# Minibinder against 60S ribosomal protein L22: design notes

The surface addressed here asks two things of a binder at once. An exposed tryptophan and a few aliphatic side chains want greasy partners, yet acidic residues and glutamines lie close by and want charge or hydrogen bonds. The target is 60S ribosomal protein L22, a component of the large ribosomal subunit, and the binder is a 93-residue helical minibinder. Nothing was tested at the bench: the structures are computed, and each change was judged by how a structure prediction model rated the interface.

Target sequence: MAPTTARSAKNRQQKVTKKYIINASQPANDKIFDVSAFEKFLHDRIKVEGRVGNLGESVQISQVGDGKIEVITHIPFSGRYLKYLTKKFLKKQQLRDWLRVVSASKGVYELRFYNIVQDEAEEDDE

Starting design: GLQERVNKKFKEDVAEFREVARQIRALKRKMRREKREGTASKKQRRANRKQLGKLKRRLLAIYSSIHSMRDYFNPERRAEKRRLMKELKRYLQ

Predicted complex (target, then binder):
Amino acid sequence: MAPTTARSAKNRQQKVTKKYIINASQPANDKIFDVSAFEKFLHDRIKVEGRVGNLGESVQISQVGDGKIEVITHIPFSGRYLKYLTKKFLKKQQLRDWLRVVSASKGVYELRFYNIVQDEAEEDDE
Amino acid sequence: GLQERVNKKFKEDVAEFREVARQIRALKRKMRREKREGTASKKQRRANRKQLGKLKRRLLAIYSSIHSMRDYFNPERRAEKRRLMKELKRYLQ
């Protein structure tokens, strides 16, 4: 194929599509976590080609369901990076002492309260 | 203007923070008294713990509102926020 010459090296760029979910439903419902502010933070802070604030079509961020953020990536993108940015946002909002980011399943992260602010009705087994 | 509305909202949120903190203290005193005297049923103790959790989350929500307010060139507001954070940690223990 004639076009496989020099442009073939550029076309070997791996196109990887992944979906990540950040579930902030509980703290958002309690009005502790601002999902829209978090969405904007991700838009402003995720780097694409070394540049922040310019996601284009490579990374798509949207709110889905009740207090969840979906991040769809079409470039190499790690869940660790997304988890790091989420923790950074929590620190900026002074919420790190009460909220932690856990991997609920592959590609799904959840914001959970530490025990001291959890719904204590769940302690009924004694 | 805008600064006046932010200052009014800040004062209102601080007042609500203090009120919720007062409710937490009152509930904790009630729970301690009932444990000492053996006067609360299992159902009542469960209800008390659930209410305490709700008050703690409300307190955190009020603090989050206060924290989101801009403190540009307002050191007194920054100082009050620091005091409220210390109080928040005390009540959420």

In the starting model, binder helices 2 and 3 made the interface. From helix 2, Arg57 formed a salt bridge with the target's Asp30 and packed on its Phe113, while Leu60 sat against the target's Ile32 and Trp98. From helix 3, Met85, Leu88 and Leu92 gathered around Trp98. Each variant below was compared with the working design of the moment.

## Arginine 49 to lysine and leucine 92 to glutamate

Arg49, on binder helix 2, made only slight contact with the target's Glu123. Leu92, on helix 3, packed on the target's Trp98 and Ile116. Changing both was predicted to be strongly deleterious, and the working design stayed. The model gave no dependable placement for the variant. A charged glutamate probably suited the greasy Trp98 and Ile116 poorly, but the pair cannot be separated.

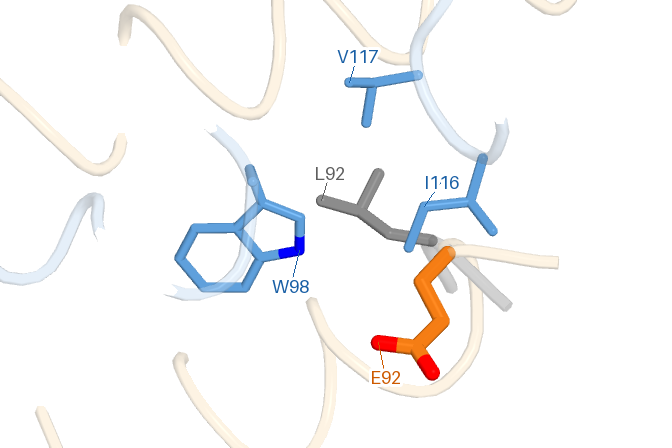
Leucine 92 (gray) to glutamate (orange), laid onto the earlier pose, near the target's Trp98, Ile116 and Val117 (blue). Dashes in these pictures mark polar contacts in a single prediction; the text goes by what most predictions agree on, which may be fewer bonds.

## Lysine 50 to glutamate

Lys50, on binder helix 2, had no lasting contact with the target, although the acidic Asp119 and Glu120 were in the neighborhood. The change was predicted to be deleterious and was not kept. No trustworthy interface was modelled. Swapping a positive charge for a negative one near acidic target residues likely introduced repulsion.

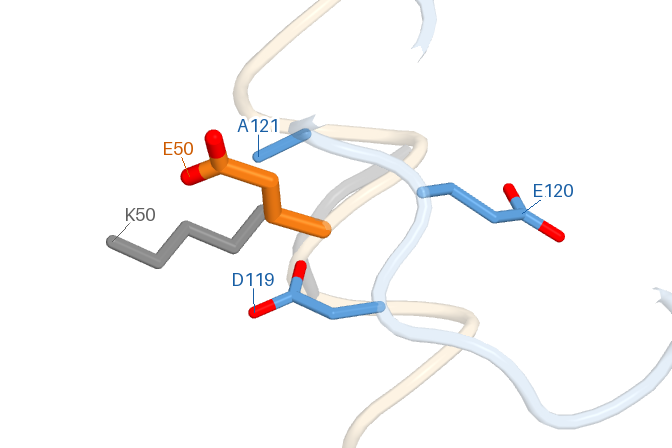
Lysine 50 to glutamate, laid onto the earlier pose, near the target's Asp119, Glu120 and Ala121.

## Histidine 67 to valine and leucine 92 to phenylalanine

His67, on binder helix 2, lay against the target's Gln93 and Gln94, and Leu92 again covered Trp98 and Ile116. This variant underperformed the working design in silico, which therefore stood. Its binding pose was uncertain, so no new contacts can be read. One possible reason is that valine offered the two glutamines no polar group, though the phenylalanine may have contributed.

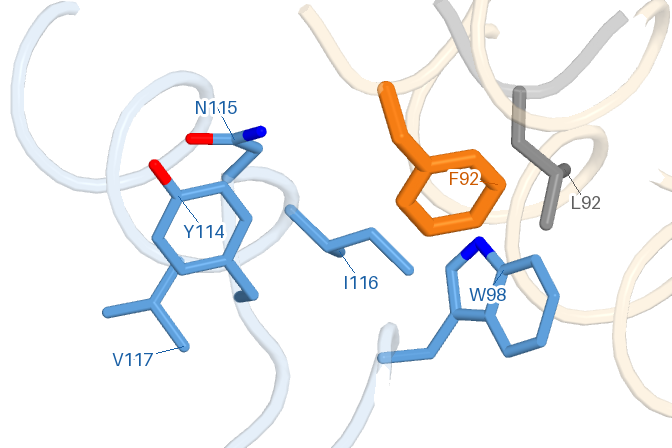
Leucine 92 to phenylalanine near the target's Trp98, Tyr114, Asn115, Ile116 and Val117.

## Lysine 42 to tyrosine and leucine 92 to phenylalanine

Here the phenylalanine came with a different partner. Lys42, on binder helix 2, had no steady contact with the target; Leu92 packed on Trp98 and Ile116 as before. The pair was predicted to be neutral, and the working design was left unchanged. Tyr42 still found no lasting partner, whereas Phe92 packed on the target's Trp98, Ile116 and Val117. The pose shifted, and the binder's Arg57 also reached Val117. Phenylalanine, being large and nonpolar, plausibly kept the greasy character of this spot.

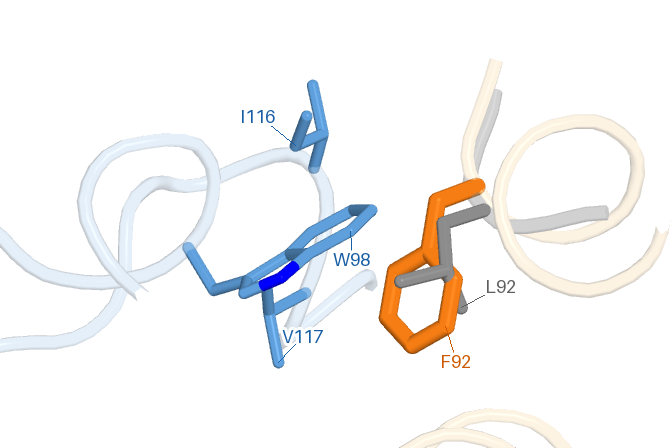
Leucine 92 to phenylalanine near the target's Trp98, Ile116 and Val117.

## Methionine 85 to glutamine

Met85, on binder helix 3, packed on the target's Trp98. Making it glutamine was predicted to be neutral, so the change was not adopted. Gln85 formed a hydrogen bond with the target's Gln94 in place of the tryptophan contact. Elsewhere, the binder's Arg49 packed on Asp124 and its Lys56 formed a salt bridge with Asp119. The new polar contacts may have offset the lost packing.

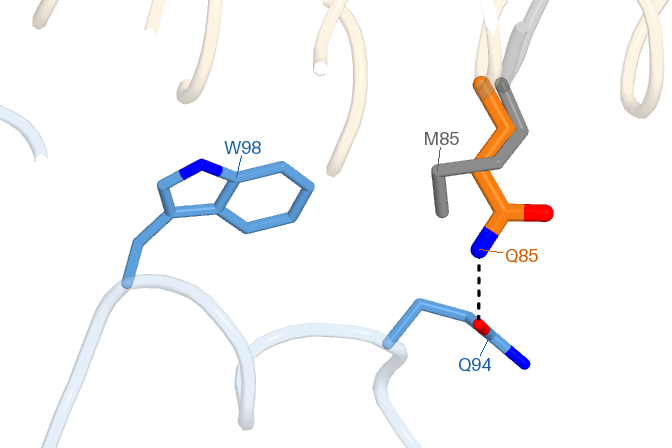
Methionine 85 to glutamine near the target's Gln94 and Trp98.

## Arginine 57 to glutamate

Arg57, on binder helix 2, held a salt bridge with the target's Asp30 and packed on Phe113. Reversing its charge was predicted to be strongly deleterious, and the arginine was retained. The model could not place the variant with confidence. With no second change involved, the likely reason is direct: glutamate would repel Asp30 where arginine had paired with it.

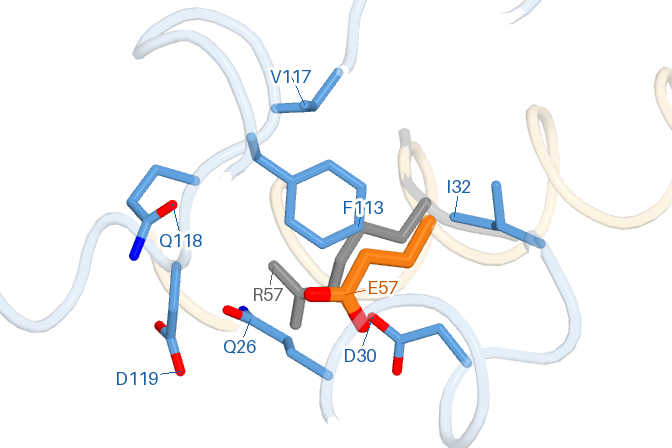
Arginine 57 to glutamate, laid onto the earlier pose, near target residues including Asp30, Ile32, Phe113 and Asp119.

## Histidine 67 to aspartate and lysine 89 to tyrosine

His67 lay against the target's Gln93 and Gln94, while Lys89, on binder helix 3, formed a salt bridge with the target's Asp97. Together the changes fell far behind the working design in silico and were dropped. No reliable interface emerged. Losing the positive partner of Asp97 may have hurt, but the effect of the aspartate cannot be told apart from it.

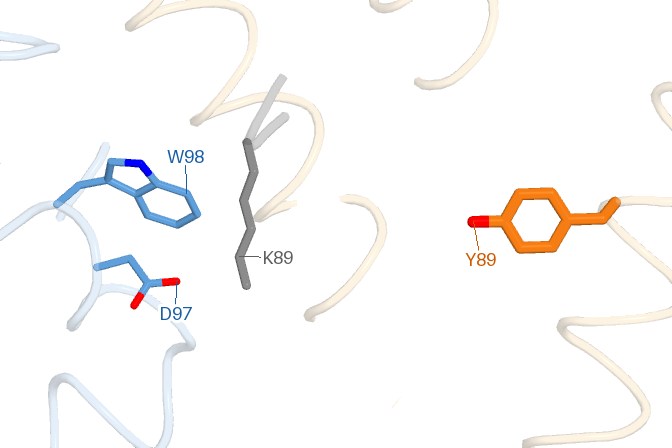
Lysine 89 to tyrosine, laid onto the earlier pose, near the target's Asp97 and Trp98.

## Arginine 18 to aspartate and methionine 85 to tyrosine

Arg18, on binder helix 1, had no steady contact with the target; Met85 packed on Trp98. This variant was predicted to be beneficial and became the working design. Asp18 remained without a target contact, while Tyr85 packed on the target's Gln94 and Trp98 and formed a hydrogen bond with Asp97. Tyrosine's mix of aromatic ring and hydroxyl plausibly suited this mixed patch, although a contribution from position 18 cannot be excluded.

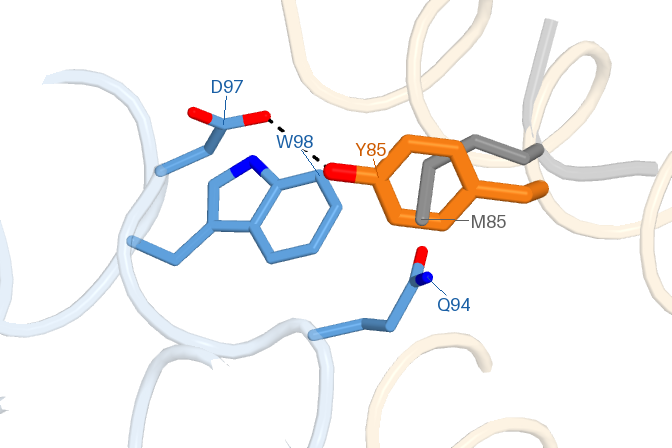
Methionine 85 to tyrosine near the target's Gln94, Asp97 and Trp98.

## Leucine 92 to tyrosine

In the new working design, Leu92 packed on the target's Trp98. Replacing it with tyrosine, as a single change, was predicted to be strongly deleterious, so leucine remained. The variant had no well-defined pose. Phenylalanine had been tolerated here in one earlier pairing, so the added hydroxyl at a greasy contact is a likelier culprit than the ring, though the background had since changed.

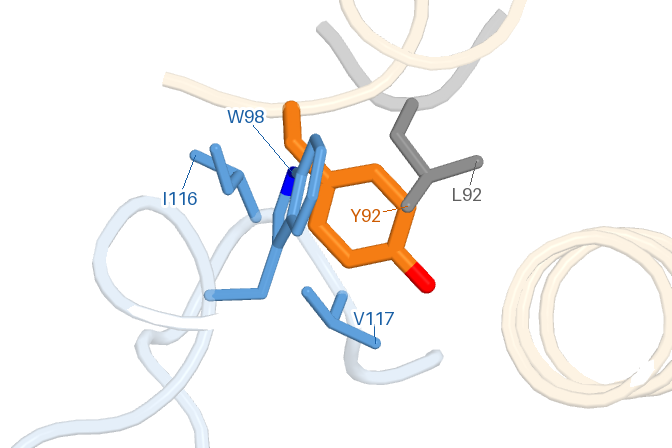
Leucine 92 to tyrosine, laid onto the earlier pose, near the target's Trp98, Ile116 and Val117.

## Tyrosine 63 to asparagine and leucine 88 to proline

Tyr63, on binder helix 2, grazed the target's Gln94, and Leu88, on helix 3, packed on Trp98. The double change was predicted to be strongly deleterious and was set aside. The interface could not be modelled with confidence. Proline commonly disrupts helices, which may explain much of the loss, but asparagine was not tested separately.

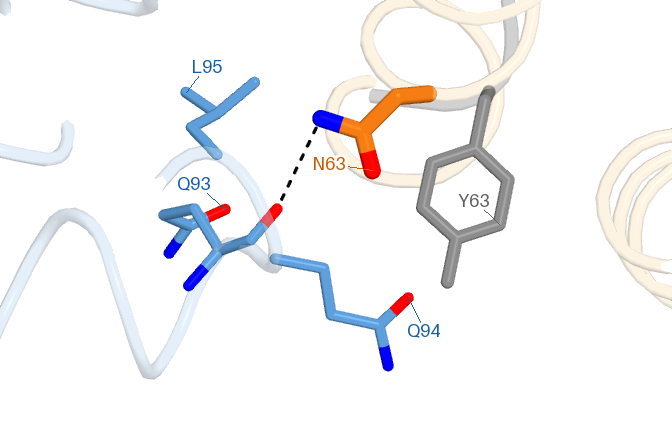
Tyrosine 63 to asparagine near the target's Gln93, Gln94 and Leu95.

## Alanine 61 to leucine and leucine 92 to histidine

Ala61, on binder helix 2, packed on the target's Lys31, and Leu92 on Trp98. In silico, this variant underperformed by a wide margin, leaving the working design in place. Its pose was not dependable. Histidine is more polar than leucine and probably a poorer match for the greasy contact, but the larger side chain at 61 could also have mattered.

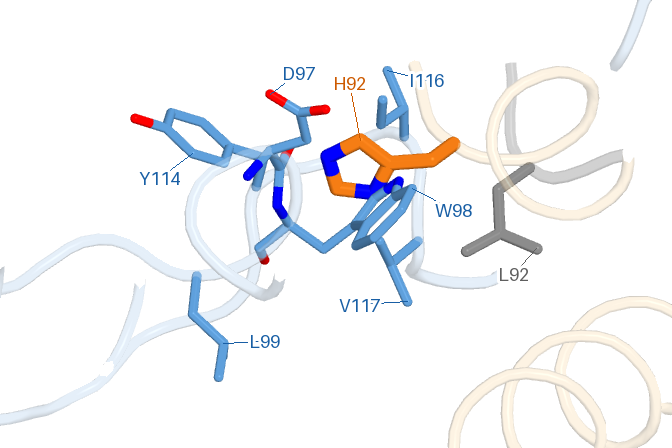
Leucine 92 to histidine, laid onto the earlier pose, near target residues including Asp97, Trp98, Ile116 and Val117.

## Lysine 56 to tryptophan and leucine 60 to tryptophan

Both positions are on binder helix 2. Lys56 had a marginal contact with the target's Ile116, while Leu60 packed on Ile32, Leu95 and Trp98. Two tryptophans were predicted to be strongly deleterious, and neither was carried forward. No convincing placement was found. The added bulk may have been too much for a close-packed surface, but which tryptophan did more harm is unknown.

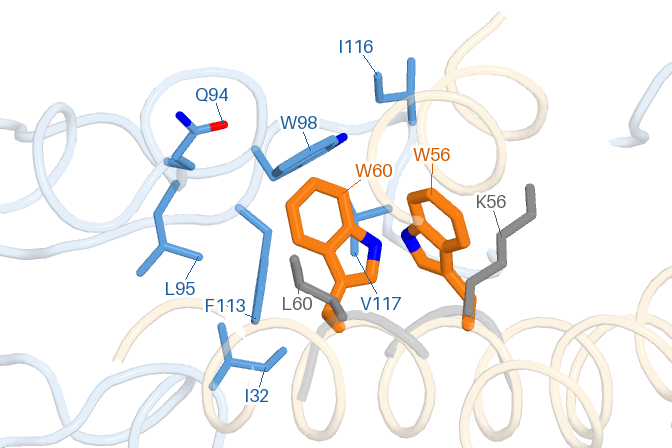
Lysine 56 and leucine 60 to tryptophan, laid onto the earlier pose, near target residues including Ile32, Leu95, Trp98 and Ile116.

## Alanine 61 to histidine and serine 64 to isoleucine

Ala61 packed on the target's Lys31, and Ser64, one helical turn along, formed a hydrogen bond to the backbone of Ile32. The combined change was predicted to be strongly deleterious and was rejected. The model settled on no clear pose. Both new side chains were larger, so crowding is a reasonable suspicion, with the two effects unseparated.

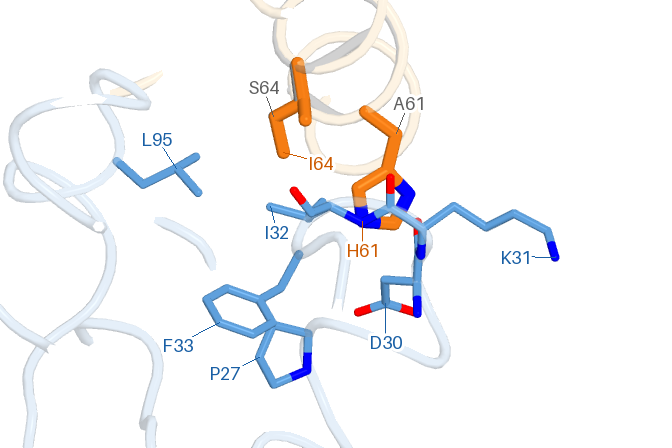
Alanine 61 to histidine and serine 64 to isoleucine, laid onto the earlier pose, near target residues including Lys31, Ile32 and Leu95.

## Serine 64 to alanine

The same Ser64, with its hydrogen bond to the Ile32 backbone, was changed alone to alanine. This was predicted to be beneficial, and the variant became the working design. The hydrogen bond was gone, and Ala64 packed on the target's Ile32 instead. A small, nonpolar side chain probably suited this spot beside an aliphatic residue.

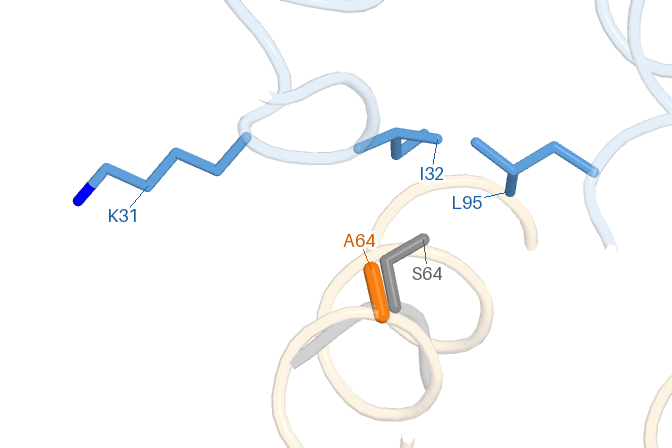
Serine 64 to alanine near the target's Lys31, Ile32 and Leu95.

## Phenylalanine 73 to leucine and arginine 77 to glutamine

Phe73, in a binder loop, and Arg77, on helix 3, had no steady contact with the target. Changing both was predicted to be strongly beneficial, and the pair was carried forward. Neither new side chain touched the target. Elsewhere, the binder's Tyr63 packed on Gln94 and its Lys81 formed a hydrogen bond with Gln94, while Arg70 came close to the like-charged Lys92. These contacts do not explain how the two changes produced the gain.

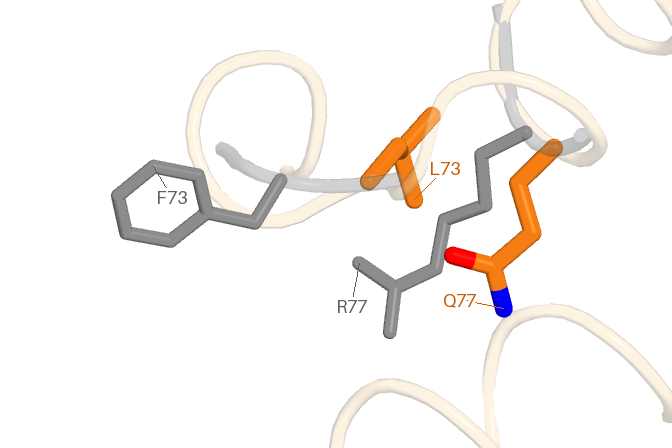
Phenylalanine 73 to leucine and arginine 77 to glutamine, with the old binder laid onto the new pose and no target residue close enough to be drawn.

## Lysine 50 to arginine and arginine 82 to lysine

Lys50, on binder helix 2, and Arg82, on helix 3, both lacked steady target contacts. Exchanging them for each other's residue type was predicted to be neutral, and the working design was kept. Arg50 lightly touched the target's Asp119 and Glu122; Lys82 touched nothing. Both changes preserved positive charge, which fits the small effect.

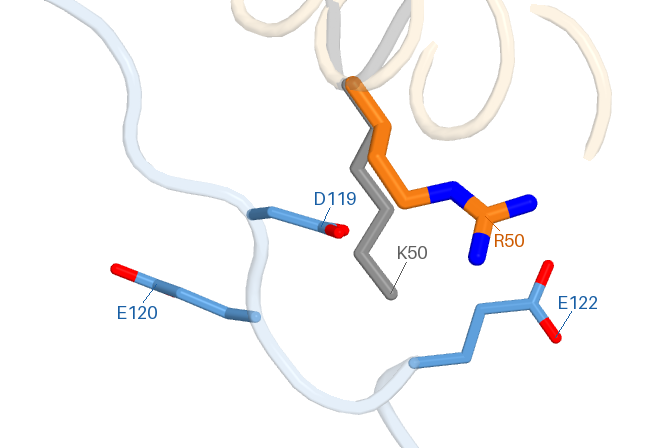
Lysine 50 to arginine, with the old binder laid onto the new pose, near the target's Asp119, Glu120 and Glu122.

## The final design

The best design overall was the variant with leucine 73 and glutamine 77, which also carried aspartate 18, alanine 64 and tyrosine 85. It was predicted to outperform the starting design by a large margin, with a confidently modelled interface.

Final design: GLQERVNKKFKEDVAEFDEVARQIRALKRKMRREKREGTASKKQRRANRKQLGKLKRRLLAIYASIHSMRDYLNPEQRAEKRRLYKELKRYLQ

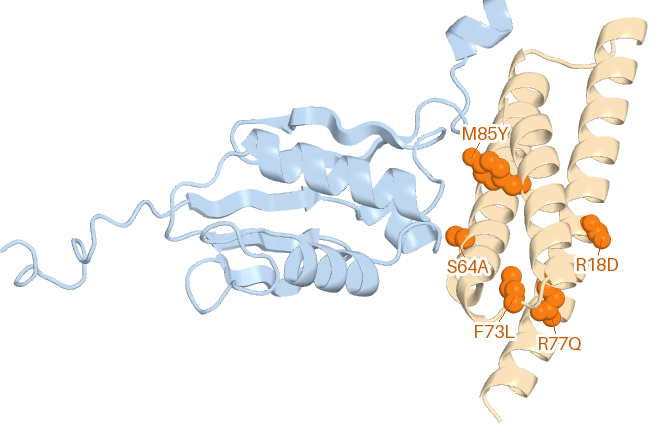
The whole final complex, with the target in pale blue, the binder in pale orange and the side chains that differ from the start as orange spheres.

## What this target wants from a binder

Around the target's Trp98, the predictions favor leucine at binder positions 60, 88 and 92. Position 92 is the best explored: tyrosine alone was strongly unfavorable, glutamate and histidine appeared only in losing pairs, and phenylalanine gave mixed results depending on its partner. Polar or charged groups there are best avoided.

At position 85, the predictions favor tyrosine, which can meet Trp98, Gln94 and Asp97 together, though its gain came alongside a change at 18. Glutamine was merely tolerated.

Positive charge belongs opposite the target's acids. Arg57 facing Asp30 has the clearest support, and at position 50 lysine was acceptable where glutamate was not. Arg49 paired with Glu123 in the final model, but its importance was not isolated.

Beside Ile32, small and nonpolar alanine at 64 is favored. Bulk at 61 and 64 is a risk, though it was tried only in combinations. His67, which contacted Gln93 and Gln94, is worth keeping for now, since both replacements were in losing pairs.

Finally, positions 73 and 77 show that residues away from the interface can matter greatly to the prediction, even when the contacts do not say why.